# Side-chain changes in a minibinder against a Stappiaceae Stress responsive A/B Barrel Domain protein

The starting design is an 81-residue minibinder that lays several β-strands and a loop against a mostly helical patch of its target, a Stress responsive A/B Barrel Domain protein from Stappiaceae.

Target sequence: MLQHFVLLSLKDPDNLSVLDEPMALISGLVDKLSGVLSVTHGPNLDLEGKSKPFQYGFIVTVSSEAVLADYAPHPDHQKAAAMLIAACEGGADGILVADIRCG

Starting binder sequence: SVEIRFTKDDILIIEKDGEIIRFNFEEETLEAEGYSAEVDGNVVDIYDEDGEDVFVAVLSGDTVYFLDDDDGEIYEVEKER

Here is the predicted structure of the unmutated complex.
Amino acid sequence: MLQHFVLLSLKDPDNLSVLDEPMALISGLVDKLSGVLSVTHGPNLDLEGKSKPFQYGFIVTVSSEAVLADYAPHPDHQKAAAMLIAACEGGADGILVADIRCG
Amino acid sequence: SVEIRFTKDDILIIEKDGEIIRFNFEEETLEAEGYSAEVDGNVVDIYDEDGEDVFVAVLSGDTVYFLDDDDGEIYEVEKER
């Protein structure tokens, strides 16, 4: 099982509504792709002060590494990615991605 | 392959397979035979005559983030001076 972690450094952190559609597109993949188990998203509270450039994040939980190979090229994911990149400071440079193997 | 320009007059020009598509962000108008566009804020979906979405363009400042559904790459297109 893998968790795909994404943190976003937003151009306008006070306008989170621009994230509504891209997050809906990604969340909808739970119902469209076998092996996408859950999507959770929300503001980065940065409680330890170690992720300050990033104001928002989401986690896609997948059953296997092979599921990410189906996730990445899916049209809904690609449209969401373009929208997220457009919302981020420095475009793609404002996006931090981690893929964590877990239990 | 696809070639994309974003002009100083806010026109996105897409050239692919001998076809030229022009989308004017200021007027929200598409100049292309057989294609249509849907505009929602800063997001433009471009459809072919069969109703398949073939391109996505997202405007952010002077940059267009462009997706060609055929190759899955997102192109970063800066506005020309």

Binder residues V43, V58, Y65 and I74 cover a nonpolar surface formed by target A81, A82, M83, I85 and A86. Beside it, target K79 forms a salt bridge with binder D45 and touches V56, while target Q78 rests against binder L67 and hydrogen-bonds to the G72 backbone. Binder S60 hydrogen-bonds to target K11 and the A86 backbone.

All structures and binding outcomes here come from computation, not experiment. Each variant is made from and compared with the current lead, initially the starting design.

## 1. Positions 54 and 74

Changing V to M at position 54 and I to S at position 74 is expected to hurt. Binder V54 has no steady target contact, whereas I74, in a loop, covers target A81 and A82. The variant cannot be placed confidently. Loss of that nonpolar cover is a plausible cause, although the changes are not separated.

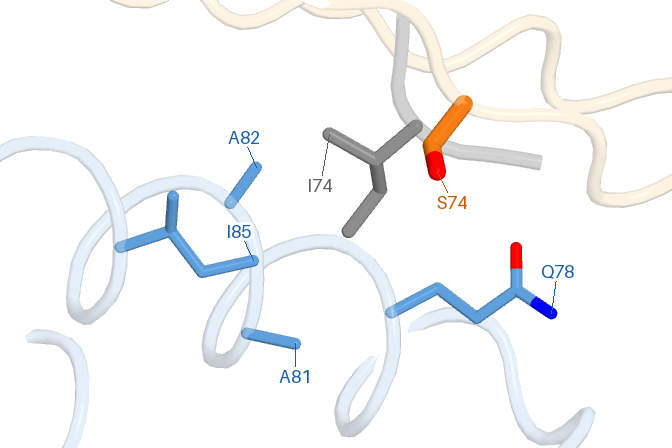
I to S at position 74, overlaid on the lead's pose near target A81 and A82, with the old side chain gray, the new one orange and target residues blue. These views use one predicted model apiece and draw its polar contacts as dashes; the description keeps to bonds found in a majority of the models.

## 2. Positions 43 and 58

A variant with V to I at both positions 43 and 58 ranks worse. These valines, on neighboring binder strands, share target M83, and V58 also meets A82 and A86. No reliable binding mode emerges, suggesting that at least one site lacks room for an extra carbon.

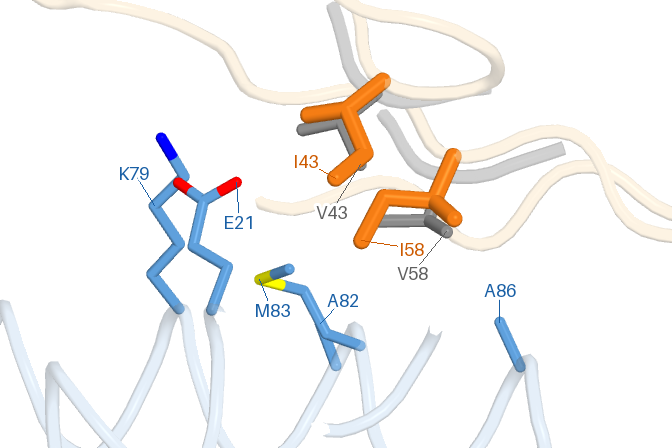
V to I at positions 43 and 58, with target K79, A82, M83 and A86.

## 3. Position 60

Changing S to T at position 60 is predicted to be harmless, but brings no gain and is not kept. The binder adopts a different pose, in which threonine touches and hydrogen-bonds to target Q78, replacing serine's bonds to K11 and A86. A similar rank can thus conceal a different interface.

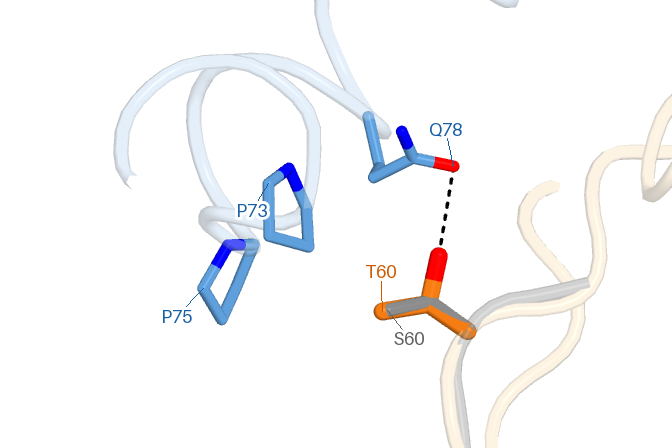
S to T at position 60 near target P75 and Q78, with the old binder overlaid on the new pose.

## 4. Position 58

The calculation disfavors V to M at position 58. Valine fits against target A82, M83 and A86, while methionine leaves the binder's placement uncertain. As with isoleucine, a larger side chain may be hard to accommodate where strand meets helix.

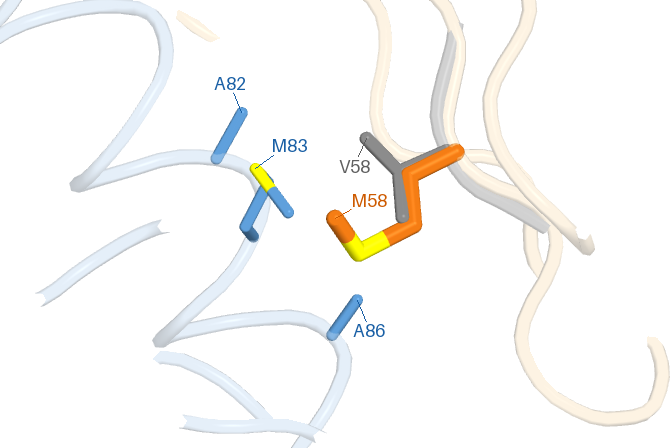
V to M at position 58, overlaid on the lead's pose beside target A82, M83 and A86.

## 5. Positions 72 and 74

Together, G to Q at position 72 and I to E at position 74 are predicted to be harmful. The original loop bonds to target Q78 and covers A81 and A82, but the variant has no dependable pose. A charge facing those alanines may be costly, though replacing glycine could also contribute.

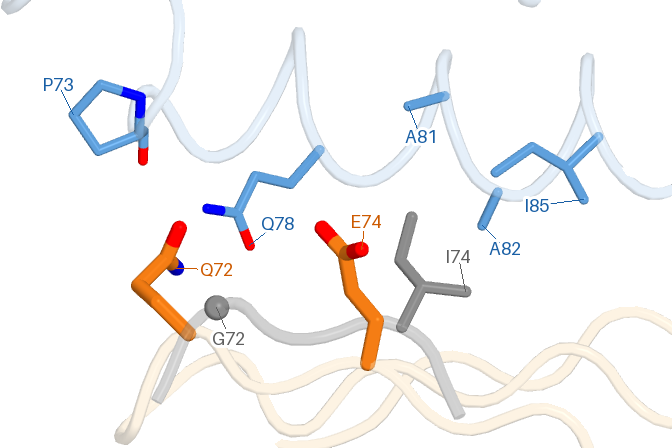
G to Q at position 72 and I to E at position 74, overlaid on the lead's pose near target Q78, A81 and A82.

## 6. Position 60

With S to I at position 60, the design ranks worse. Isoleucine lacks the hydroxyl that suits serine to bonding with target K11 and the A86 backbone, and no convincing pose is found. Lost polarity or added bulk may unsettle the original arrangement.

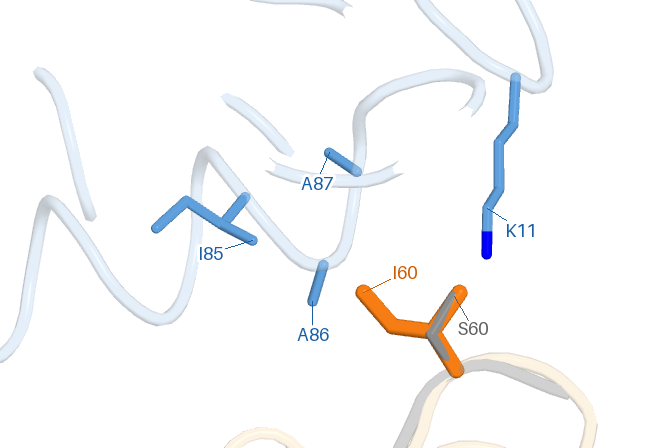
S to I at position 60, overlaid on the lead's pose near target K11 and A86.

## 7. Position 60

Changing S to L at position 60 leaves the ranking about level, so the starting design remains the current lead. Like threonine, leucine gives up target K11 and A86 and meets Q78 in a different pose. The original pose seems to depend on serine, but the contacts do not explain why leucine fares better than isoleucine.

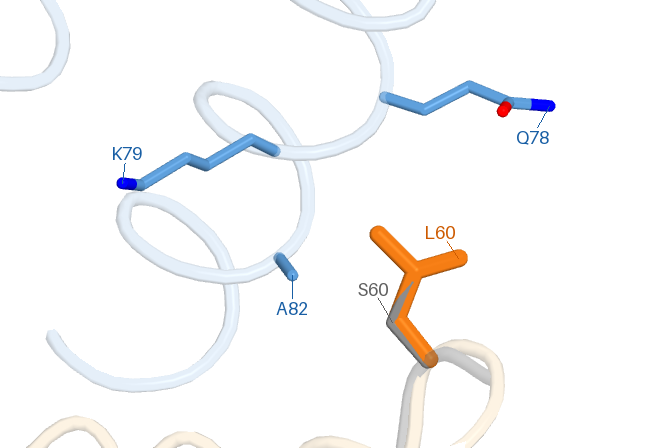
S to L at position 60 near target Q78, K79 and A82, with the old binder overlaid on the new pose.

## 8. Position 74

The change from I to W at position 74 is expected to hurt. Isoleucine lies against target A81 and A82, whereas the tryptophan variant has no well-defined placement. Nonpolar character alone appears insufficient here, perhaps because the rigid ring system is too large.

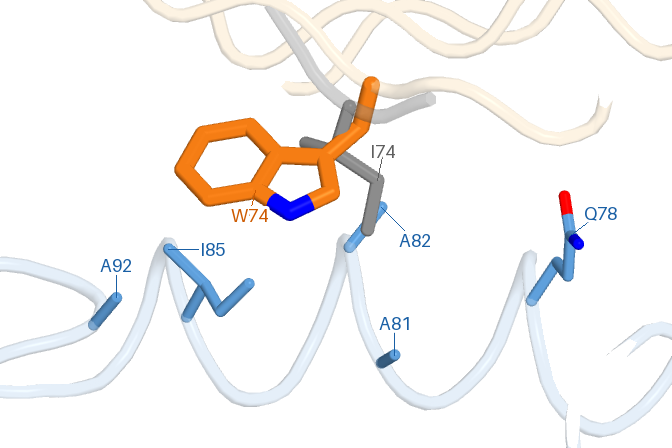
I to W at position 74, overlaid on the lead's pose near target A81, A82 and I85.

## 9. Position 40

Changing D to S at position 40 is expected to help, and this variant becomes the current lead. The binder's aspartate sits on a strand near target E21, bringing negative charges together. Serine makes no lasting target contact, so the benefit probably comes from relieving repulsion.

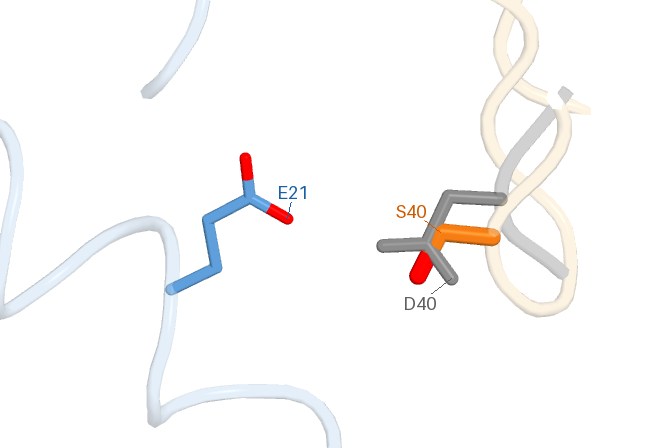
D to S at position 40, with target E21.

## 10. Position 56

The calculation strongly favors V to F at position 56, which is carried forward. In the current lead, valine only grazes target K79. Phenylalanine reaches from the strand to K79, A82 and M83, and binder D53 gains a salt bridge to K79. The ring likely fills space that valine leaves open, between lysine's hydrocarbon stem and the nonpolar patch.

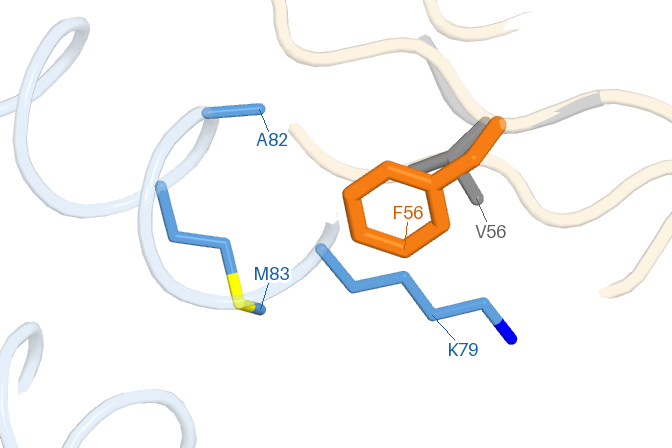
V to F at position 56, with target K79, A82 and M83.

## 11. Positions 53 and 59

Combining D to S at position 53 with L to K at position 59 ranks better, and both changes are kept. Binder loop residue 53 trades its salt bridge with target K79 for a hydrogen bond, while strand residue 59 has no steady target contact in either form. These contacts do not explain the gain, and neither change can be credited alone.

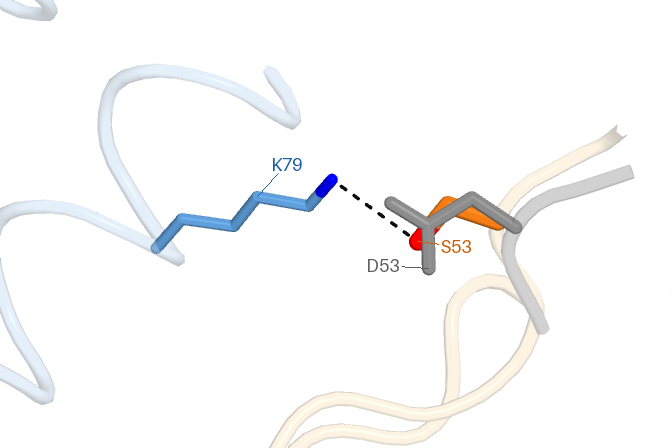
D to S at position 53, with target K79.

## 12. Position 56

Changing F to I at position 56 is predicted to be very harmful. Without the ring that lies against target K79, A82 and M83, the binder can no longer be positioned with confidence. Isoleucine, like valine, is probably too short to span this surface.

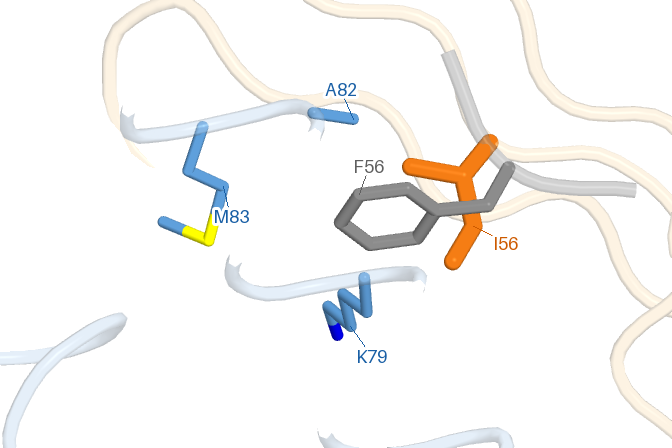
F to I at position 56, with target K79, A82 and M83.

## 13. Positions 45 and 69

A variant carrying D to E at both positions 45 and 69 is disfavored by the calculation. Binder strand residue 45 keeps its salt bridge to target K79, and loop residue 69, which previously brushed P75, now also pairs with K79. Binder S53 loses its hydrogen bond to that lysine. The acids may compete for the same charge, although their separate effects are unknown.

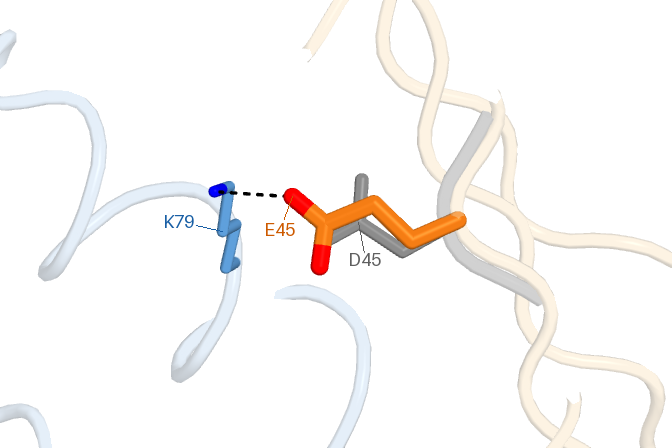
D to E at position 45, with target K79.

## 14. Position 72

Changing G to W at position 72 is predicted to be helpful and is carried forward. The loop retains its backbone hydrogen bond to target Q78, and the new rings rest against P75, Q78 and K79. This added coverage apparently outweighs the loss of packing between binder F56 and target A82, and between binder L67 and target K79.

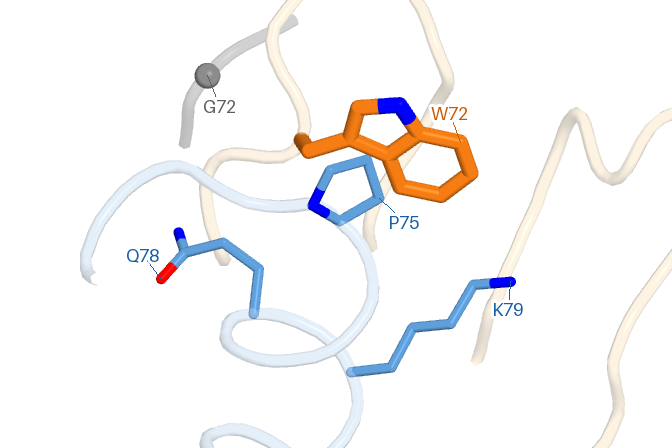
G to W at position 72 near target P75, Q78 and K79, with the old binder overlaid on the new pose.

## 15. Position 56

Repeated with binder W72 present, F to I at position 56 ranks far worse. Isoleucine touches target K79 but misses M83, and binder S53 and W72 both lose their contacts with K79. Phenylalanine may therefore both reach M83 and hold the lysine where its other partners can meet it.

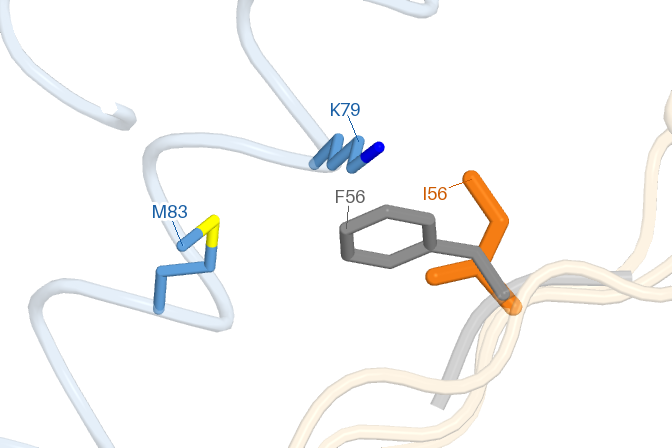
F to I at position 56, with target K79 and M83.

## 16. Position 73

Changing E to N at position 73 is predicted to be neutral, and the current lead keeps glutamate. Either loop residue only skims target Q78, which suggests that this side chain and its charge contribute little.

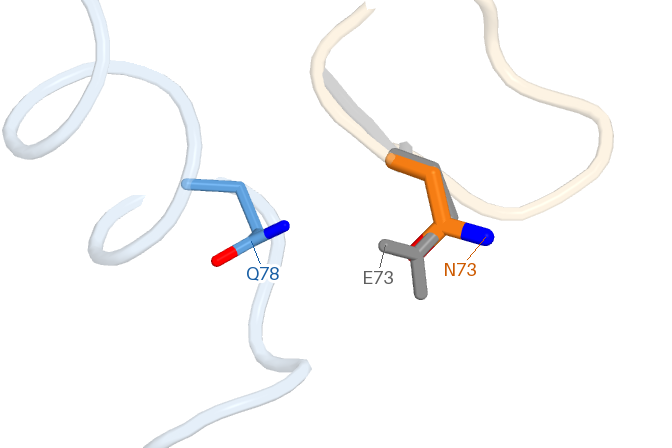
E to N at position 73, with target Q78.

## 17. Position 72

The calculation disfavors W to Y at position 72, so tryptophan stays. Tyrosine preserves the backbone bond to target Q78 but leans on target P73 instead of covering P75, Q78 and K79. Binder F56 and L67 regain their contacts with target A82 and K79, respectively, apparently without making up for the smaller ring.

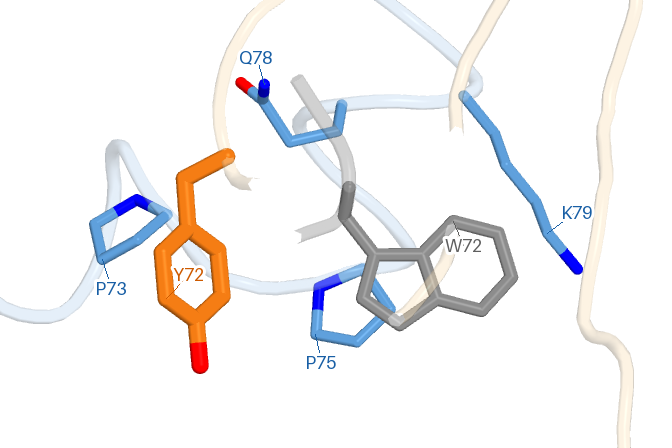
W to Y at position 72, with target P73, P75, Q78 and K79.

## The resulting design

Variant 14 is the best overall and ranks far better than the start, with a confidently predicted interface. It carries D to S at positions 40 and 53, V to F at position 56, L to K at position 59 and G to W at position 72.

Final binder sequence: SVEIRFTKDDILIIEKDGEIIRFNFEEETLEAEGYSAEVSGNVVDIYDEDGESVFFAVKSGDTVYFLDDDDWEIYEVEKER

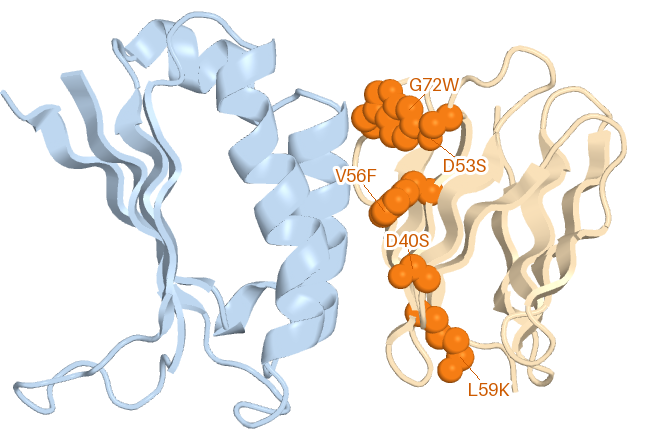
The whole final complex, with the target pale blue, the binder pale orange and side chains that differ from the start as orange spheres.

## What this target wants from a binder

The predictions favor aromatic packing around target K79: phenylalanine at binder position 56, reaching to M83, and tryptophan at position 72, extending over P75 and Q78. Binder D45 and S53 supply that lysine's polar partners, while L67 meets target Q78. Over the target's nonpolar patch, the favored design keeps compact valines at positions 43 and 58, isoleucine at 74 and the untested tyrosine at 65. Among the residues tried at position 60, only serine retains the modelled pose with bonds to target K11 and A86.

The predictions argue against a negative charge at binder position 40, near target E21, and against short branched side chains at 56, extra bulk at 58 or 74, and isoleucine at 60. Polar residues at 74 and further acids crowding target K79 also look unfavorable, though that evidence comes only from paired changes.